Substitutions in a minibinder against an LprI-like protein

The target was the lysozyme inhibitor LprI-like N-terminal domain-containing protein from Rhodomicrobium.

Target sequence: MRIFFAFFICMAASSHARAEEVRQPLDACLDKAMSTAATVDCIGRDFERNDAELNRIYKTLLEKNSSEDDAQEIRGRLIESQRAWLKFRDTNCNWRGSVMLGGTGEKVIVSGCVNQMTIDRVKELKAD

Starting minibinder sequence: MTEDEVMQLKIKRKALIILIESLEKQVEENKDVDPEKVARLEAKLAKFRRDLAEVEALLKAAAQ

The two are predicted to dock like this:
Amino acid sequence: MRIFFAFFICMAASSHARAEEVRQPLDACLDKAMSTAATVDCIGRDFERNDAELNRIYKTLLEKNSSEDDAQEIRGRLIESQRAWLKFRDTNCNWRGSVMLGGTGEKVIVSGCVNQMTIDRVKELKAD
Amino acid sequence: MTEDEVMQLKIKRKALIILIESLEKQVEENKDVDPEKVARLEAKLAKFRRDLAEVEALLKAAAQ
């Protein structure tokens, strides 16, 4: 079996003096967007990043307790919490989009809501 | 106000601008054709224009 070394030159983004500008790509994207589709695409790219981080922290939490006596119960509660949260996120954001039901811009509200709830869930799970 | 709260307001502003522009087109398309629909559309516009003004005021305050 051959070993591939993929040397990615990771430019440390943290070397920028404005680390709190992590969301600046979304802000700049939204400023340039001239249509509903372009706006939703901006939000969708930010969501992909946040969803990947959510999945990463969730898997970390699933592994954190795997060796404890109560591991199955703790893991089961986390799984049920995450499933319920995903359902709530999607139904809640669909409901919030209903202020624009059937109109242009509903997808912007829904996608923005989904993205922000995902950001908030990442923060919640990191704080444990 | 946090950076996340500012971003949510910027997204809401964009959505409101898009919605208001769409509703304005619908009013023009239905003017002289369906006055009851125009009245309902204008009531929605008034609400969303107020919402947009509130969002813009919050963003202005946050920029200071």

All structures and binding outcomes described here were computed, and none has been measured in an experiment.

Step 1. According to the structural model, changing the binder's Lys14 to Phe decreased binding relative to the starting design, the first incumbent. The substitution replaced a flexible, positively charged side chain in helix 1 with an aromatic ring. Neither version could be placed reliably on the target, so no contact explained the loss.

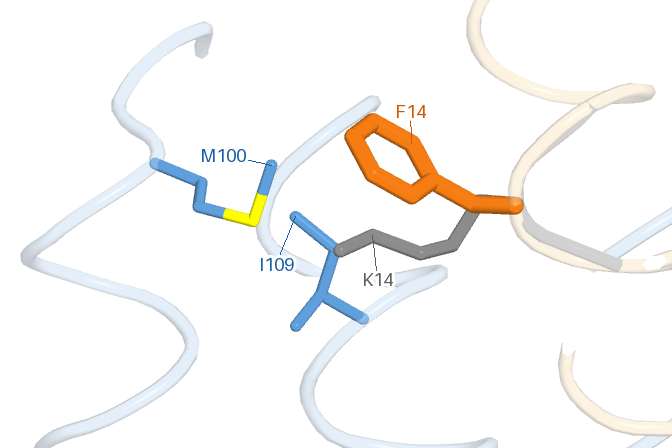
Lys14 to Phe near target Met100 and Ile109, with the old binder overlaid on the new pose, the old side chain in gray, the new one in orange and target residues in blue. Here and below, any dashes link polar atoms that lie close in one sampled model; some don't hold up in repeat predictions, and the text doesn't count them.

Step 2. When Ala15 to Lys was introduced into the binder, the predicted verdict was impaired binding. A long, charged side chain needs much more room than alanine's methyl group and is costly to bury. Either could have mattered at this helix 1 position, but the binding geometry was uncertain before and after. Alanine stayed.

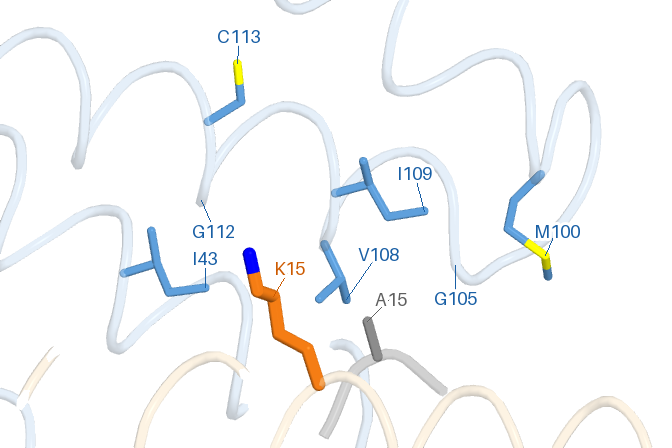
Ala15 to Lys, with target residues including Met100, Val108 and Ile109.

Step 3. Carrying Ser22 to Gln, the binder was predicted to be much the same as the incumbent. Serine had no dependable contacts to compare, while the longer glutamine reached from helix 1 to rest against the target's Thr104. That contact brought no clear advantage, and the substitution was not kept.

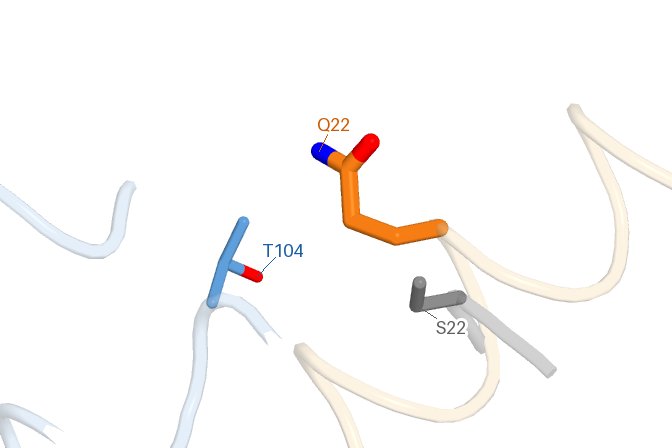
Ser22 to Gln beside target Thr104.

Step 4. Asp4 to Ile together with Ile11 to Phe appeared detrimental to modeled binding. The binder's first helix lost a negative charge at one position and gained aromatic bulk at the other. Extra hydrophobic surface did not produce a well-defined complex, and the two effects could not be separated. Both substitutions were dropped.

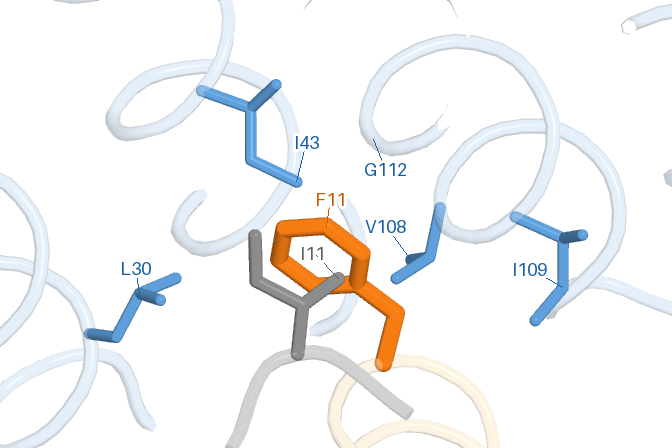
Ile11 to Phe among target Leu30, Ile43, Val108, Ile109 and Gly112.

Step 5. The binder bearing Gln8 to Asn performed like the incumbent in the predictions. This helix 1 side chain kept its amide but became one carbon shorter. The placement on the target remained unresolved, so the tie said little about the reach needed here. Gln8 was retained.

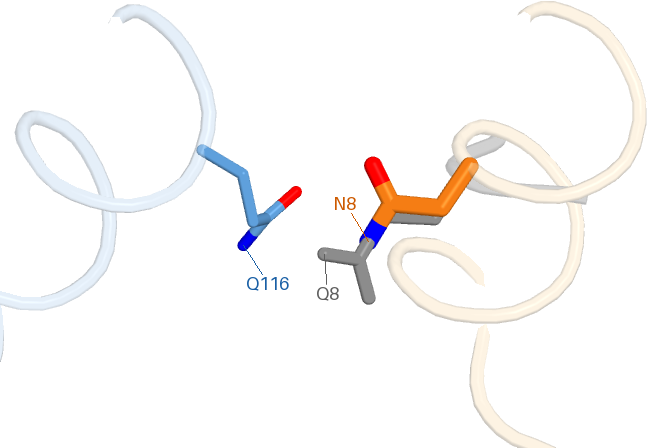
Gln8 to Asn near target Gln116.

Step 6. According to the model, changing the binder's Ser22 to Ala left binding essentially unaffected. Alanine lacks serine's hydroxyl and generally favors a helix more, but the exchange did not settle the binder into a definite position. The starting design remained the incumbent.

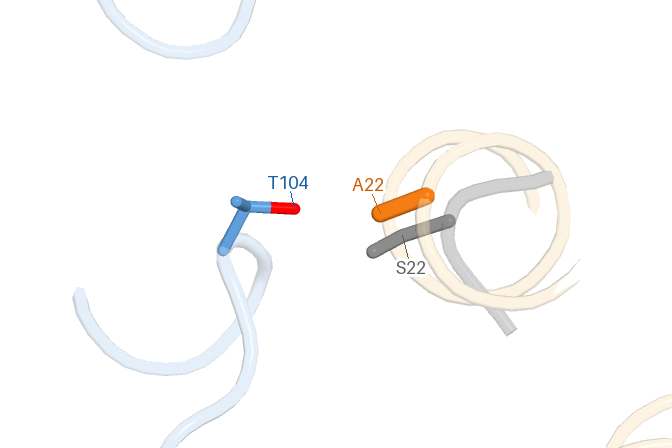
Ser22 to Ala beside target Thr104.

Step 7. With Asp4 to Ile and Lys14 to His both introduced, the computed verdict was weaker binding. The binder's first helix gave up an acid and exchanged a lysine for a shorter, mostly neutral ring. There were no trustworthy contacts to show which change mattered, and the pair was discarded.

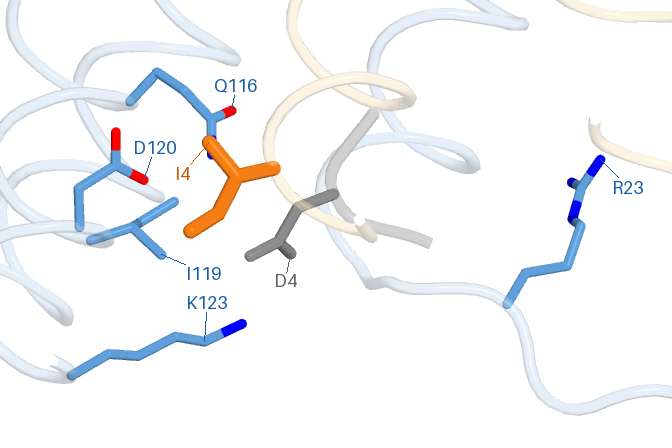
Asp4 to Ile, with target Arg23, Gln116, Ile119, Asp120 and Lys123.

Step 8. Carrying Glu54 to Gln, the design was expected to bind about as well as the incumbent. The substitution removed a negative charge from the binder's second helix while preserving the side chain's size. The glutamine made no consistent contact with the target, which may be why it mattered so little. Glu54 stayed.

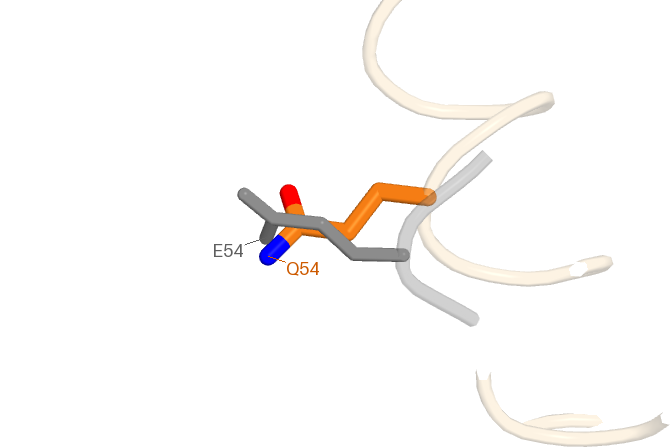
Glu54 to Gln, with no target residue close enough to be drawn.

Step 9. Ile11 to Leu appeared harmful to predicted binding. These residues are equal in size and similarly hydrophobic, but they branch at different carbons, so the loss suggested that shape mattered at this binder position. Neither complex was clear enough to confirm that, and isoleucine was kept.

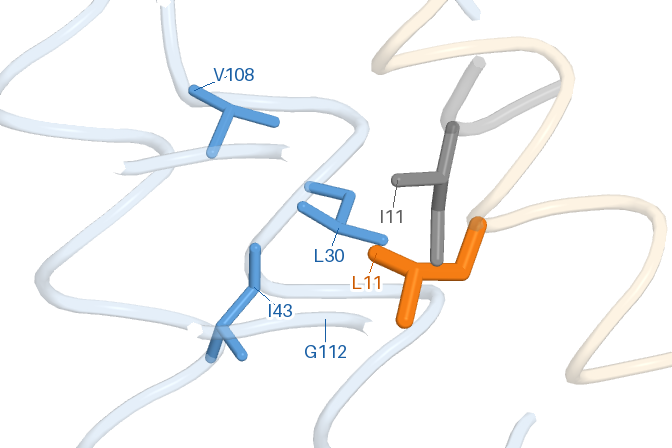
Ile11 to Leu among target Leu30, Ile43, Val108 and Gly112.

Step 10. The binder bearing Asp4 to Glu and Ile11 to Ala underperformed the incumbent in the model. One substitution lengthened an acid, and the other removed most of a hydrophobic side chain. Lost nonpolar surface was a plausible cause, but with paired changes and an uncertain placement, neither could be blamed. Neither was carried forward.

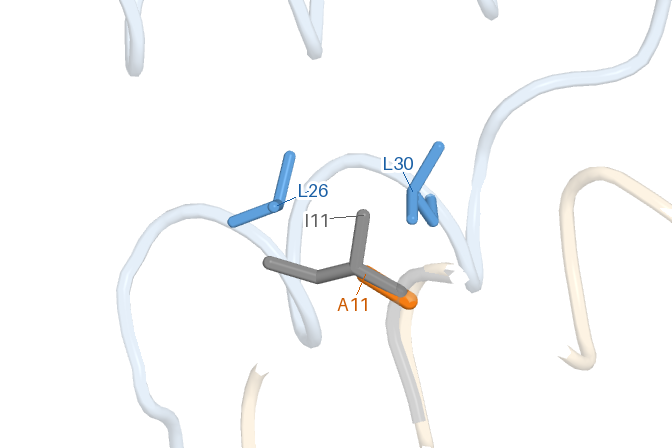
Ile11 to Ala near target Leu26 and Leu30, with the old binder overlaid on the new pose.

Step 11. According to the structural model, changing the binder's Ala15 to Thr reduced binding. Threonine branches close to the backbone and suits a helix less well than alanine. Since lysine had also lost here, a need for a small side chain would fit both results, although no reliable contacts backed that inference. Ala15 remained.

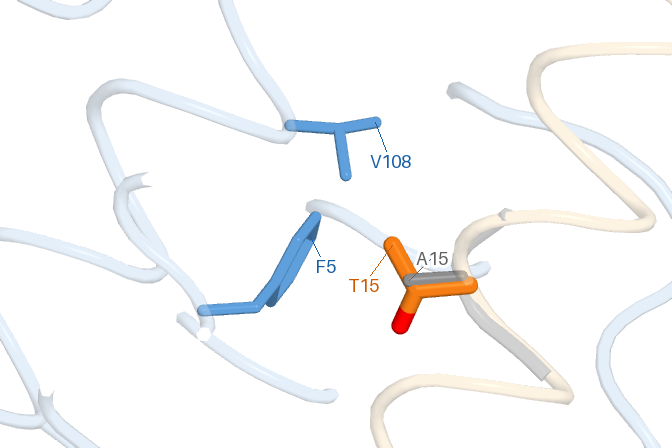
Ala15 to Thr near target Phe5 and Val108, with the old binder overlaid on the new pose.

Step 12. When Met7 to Thr was introduced, the prediction was for poorer binding. A long, adaptable hydrophobic side chain in the binder's first helix became short and partly polar. Both complexes were too uncertain to reveal a cause, and the starting design held its place.

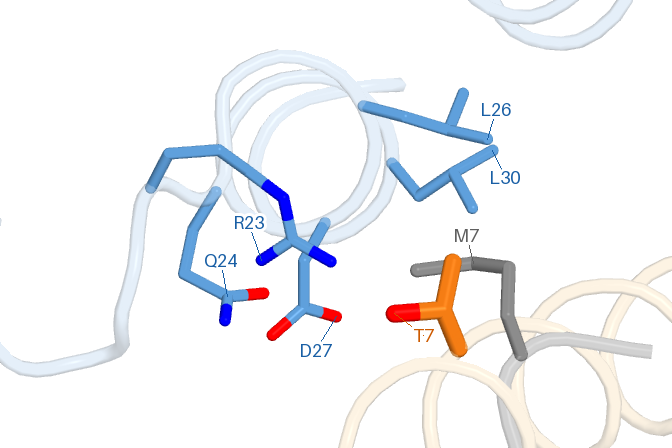
Met7 to Thr, with target Arg23, Gln24, Leu26, Asp27 and Leu30.

Step 13. Carrying Ile18 to Leu and Arg40 to Lys, the design was predicted to be a far stronger binder than the incumbent. It now took up a well-defined position, with Leu18 in helix 1 lying against the target's Ser35. Lys40, in helix 2, had no lasting contact with the target. Leucine's different branching and greater preference for helices made it the more obvious explanation, but neither substitution was tested alone, so the credit belonged to the pair. This design became the incumbent.

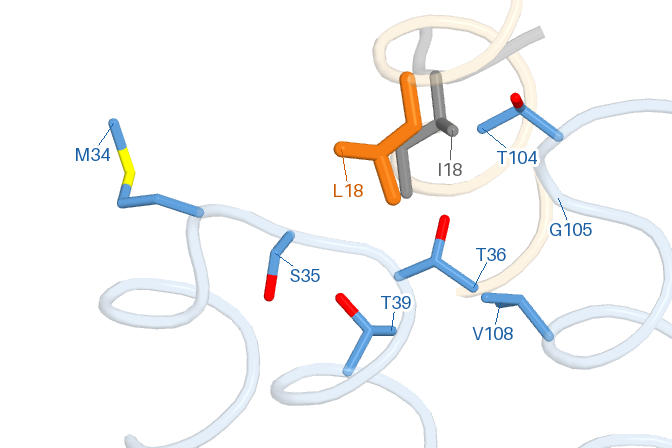
Ile18 to Leu, with target residues including Ser35, Thr36 and Thr104.

Step 14. Lys14 to Arg appeared severely detrimental to computed binding. In the incumbent, the binder's Lys14 donated hydrogen bonds to the backbone of target Leu30 and Ala33 and leaned against Thr39. With arginine, the binder no longer had a dependable placement at all. The positive charge was preserved, so the likely problem was geometry: backbone oxygens arranged around lysine's compact tip may not accommodate arginine's broad, flat end. Lysine stayed.

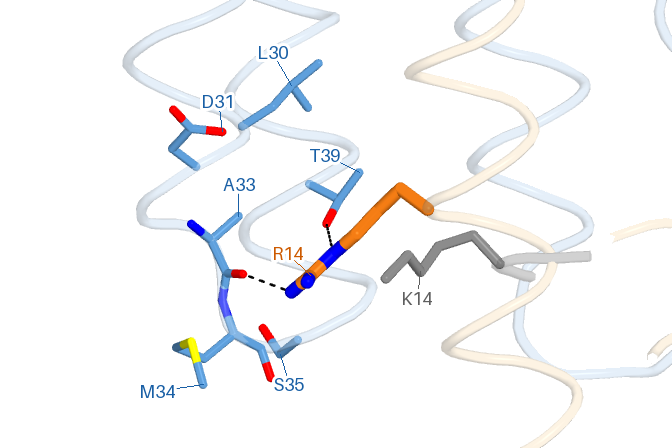
Lys14 to Arg, with target residues including Leu30, Ala33 and Thr39.

Step 15. The binder bearing Leu19 to Gln outperformed the incumbent in the predictions. Leucine, in helix 1, had touched the target's Met100 and Thr104. Glutamine kept the contact with Met100, added one with Gly103, and formed hydrogen bonds to the backbone of Thr104 and Gly105. Its amide could satisfy polar groups that leucine could only cover, which probably helped. Elsewhere, binder Leu18 gained a contact with target Thr36 and a hydrogen bond from its own backbone to Thr104, while binder Phe48 met target Met100. Binder Ser22 lost its hydrogen bond to Thr104. Gln19 was carried forward.

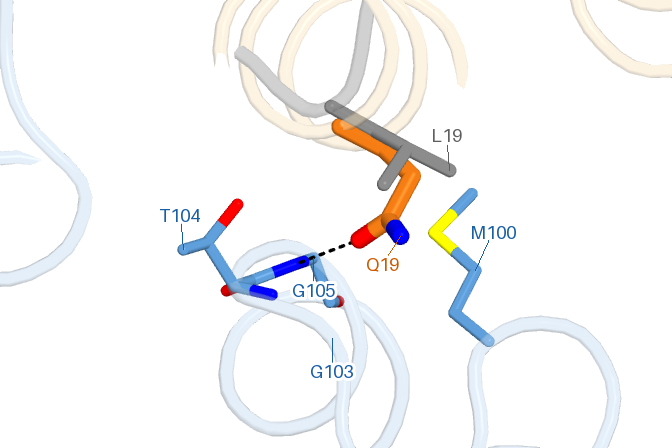
Leu19 to Gln beside target Met100, Gly103, Thr104 and Gly105.

Step 16. According to the model, Leu16 to Val combined with Leu18 to Met greatly decreased binding. Both helix 1 positions kept their packing partners on the target, Met100 for residue 16 and Ser35 and Thr36 for residue 18. However, the backbone of residue 18 lost its hydrogen bond to target Thr104, and binder Lys14 lost touch with target Thr39. The new shapes may have shifted how the helix sat, though these modest contact changes did not fully explain so large a drop or single out either substitution. Both leucines were retained.

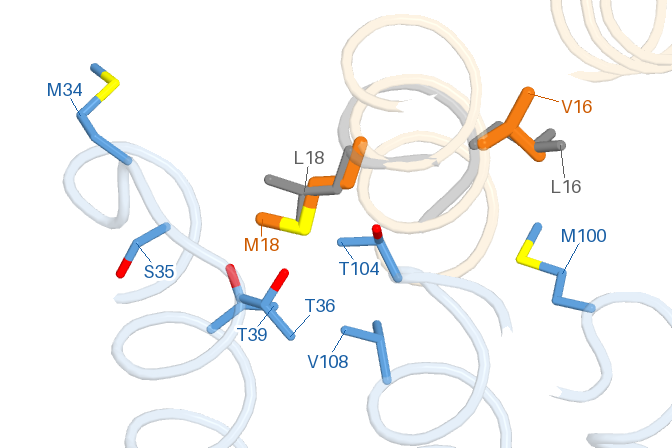
Leu16 to Val and Leu18 to Met, with target residues including Ser35, Thr36, Met100 and Thr104.

Step 17. Once Asp4 to Glu and Lys10 to Arg were introduced, the predicted verdict was impairment. Binder Asp4 had formed salt bridges with target Arg23 and Lys123, and had both nestled against and hydrogen-bonded to Gln116. Glutamate kept that hydrogen bond and the Lys123 bridge but lost the rest, while staying near the like charge of target Asp120. Further along helix 1, Arg10 preserved lysine's packing and salt bridge with target Asp27, adding a hydrogen bond to that residue's backbone and a bridge to target Asp31. The losses at position 4 may have outweighed those gains, but the effects were not isolated. The incumbent stood.

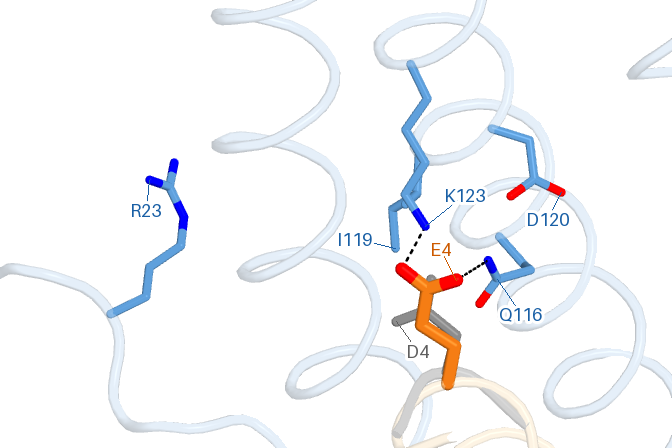
Asp4 to Glu, with target Arg23, Gln116, Ile119, Asp120 and Lys123.

Step 18. Carrying Ser22 to Gln, the design was expected to bind more strongly than the incumbent. Serine had simply rested against target Thr104, whereas glutamine also reached its backbone with a hydrogen bond. The bond from binder Leu18's backbone to Thr104 disappeared, but the trade was apparently worthwhile, and Gln22 was kept. The same substitution had been neutral in step 3, which suggested that its value depended on the changes adopted since then.

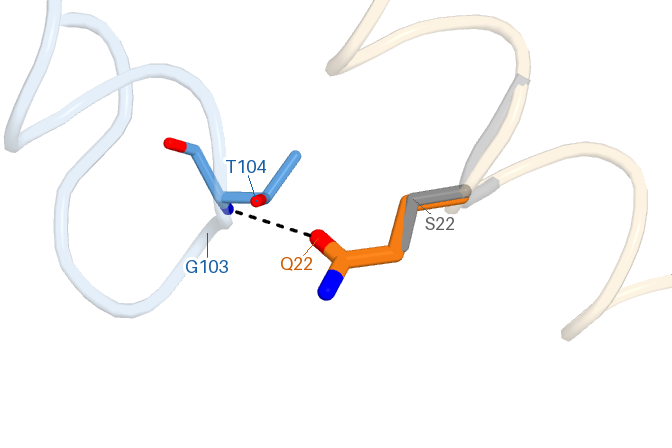
Ser22 to Gln beside target Gly103 and Thr104.

The best design overall combined Ile18 to Leu, Leu19 to Gln, Ser22 to Gln and Arg40 to Lys. It had a confidently modeled interface and was predicted to bind far better than the starting design.

Final sequence: MTEDEVMQLKIKRKALILQIEQLEKQVEENKDVDPEKVAKLEAKLAKFRRDLAEVEALLKAAAQ

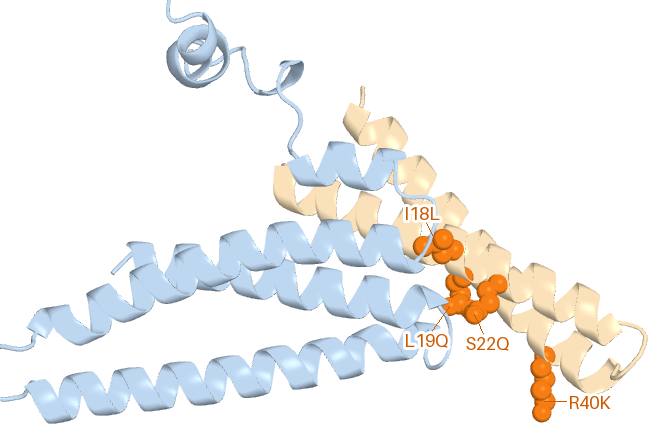
The whole final complex, with the target in pale blue, the binder in pale orange and the side chains that differ from the start as orange spheres.

For this target, the predictions favored a binder that presented one helix with a hydrophobic center and well-placed polar groups around it. In that center, binder Ile11 lay against target Ile43 and Gly112, and binder Ala15 against Met100, Val108 and Ile109. The preferred shapes appeared to be isoleucine at 11 and a very small residue at 15. Binder Met7 covered target Leu26 and Asp27, and binder Leu18 covered Ser35 and Thr36. The binder's Leu16 and Phe48, the latter from helix 2, added nonpolar contact with target Met100.

The clearest polar preferences involved the target's backbone. The models favored lysine at binder position 14, bonding to Leu30 and Ala33, and glutamines at 19 and 22, bonding around Thr104 and Gly105. Near the start of the helix, binder Asp4 and Lys10 paired with the opposite charges of target Lys123 and Asp27, while binder Asp4 and Gln8 hydrogen-bonded to target Gln116.

The predictions argued against enlarging the binder's Ala15, replacing Lys14 or Ile11, or shortening Met7 to threonine, although much of that evidence came from designs with uncertain placement. Changes to Asp4, Lys10, Leu16 and Leu18 lost only in pairs, so those warnings were less specific. Even conservative swaps, such as Lys14 to Arg and Ile11 to Leu, lowered predicted binding: at these positions, the models favored a particular side-chain shape as well as a suitable charge or hydrophobicity.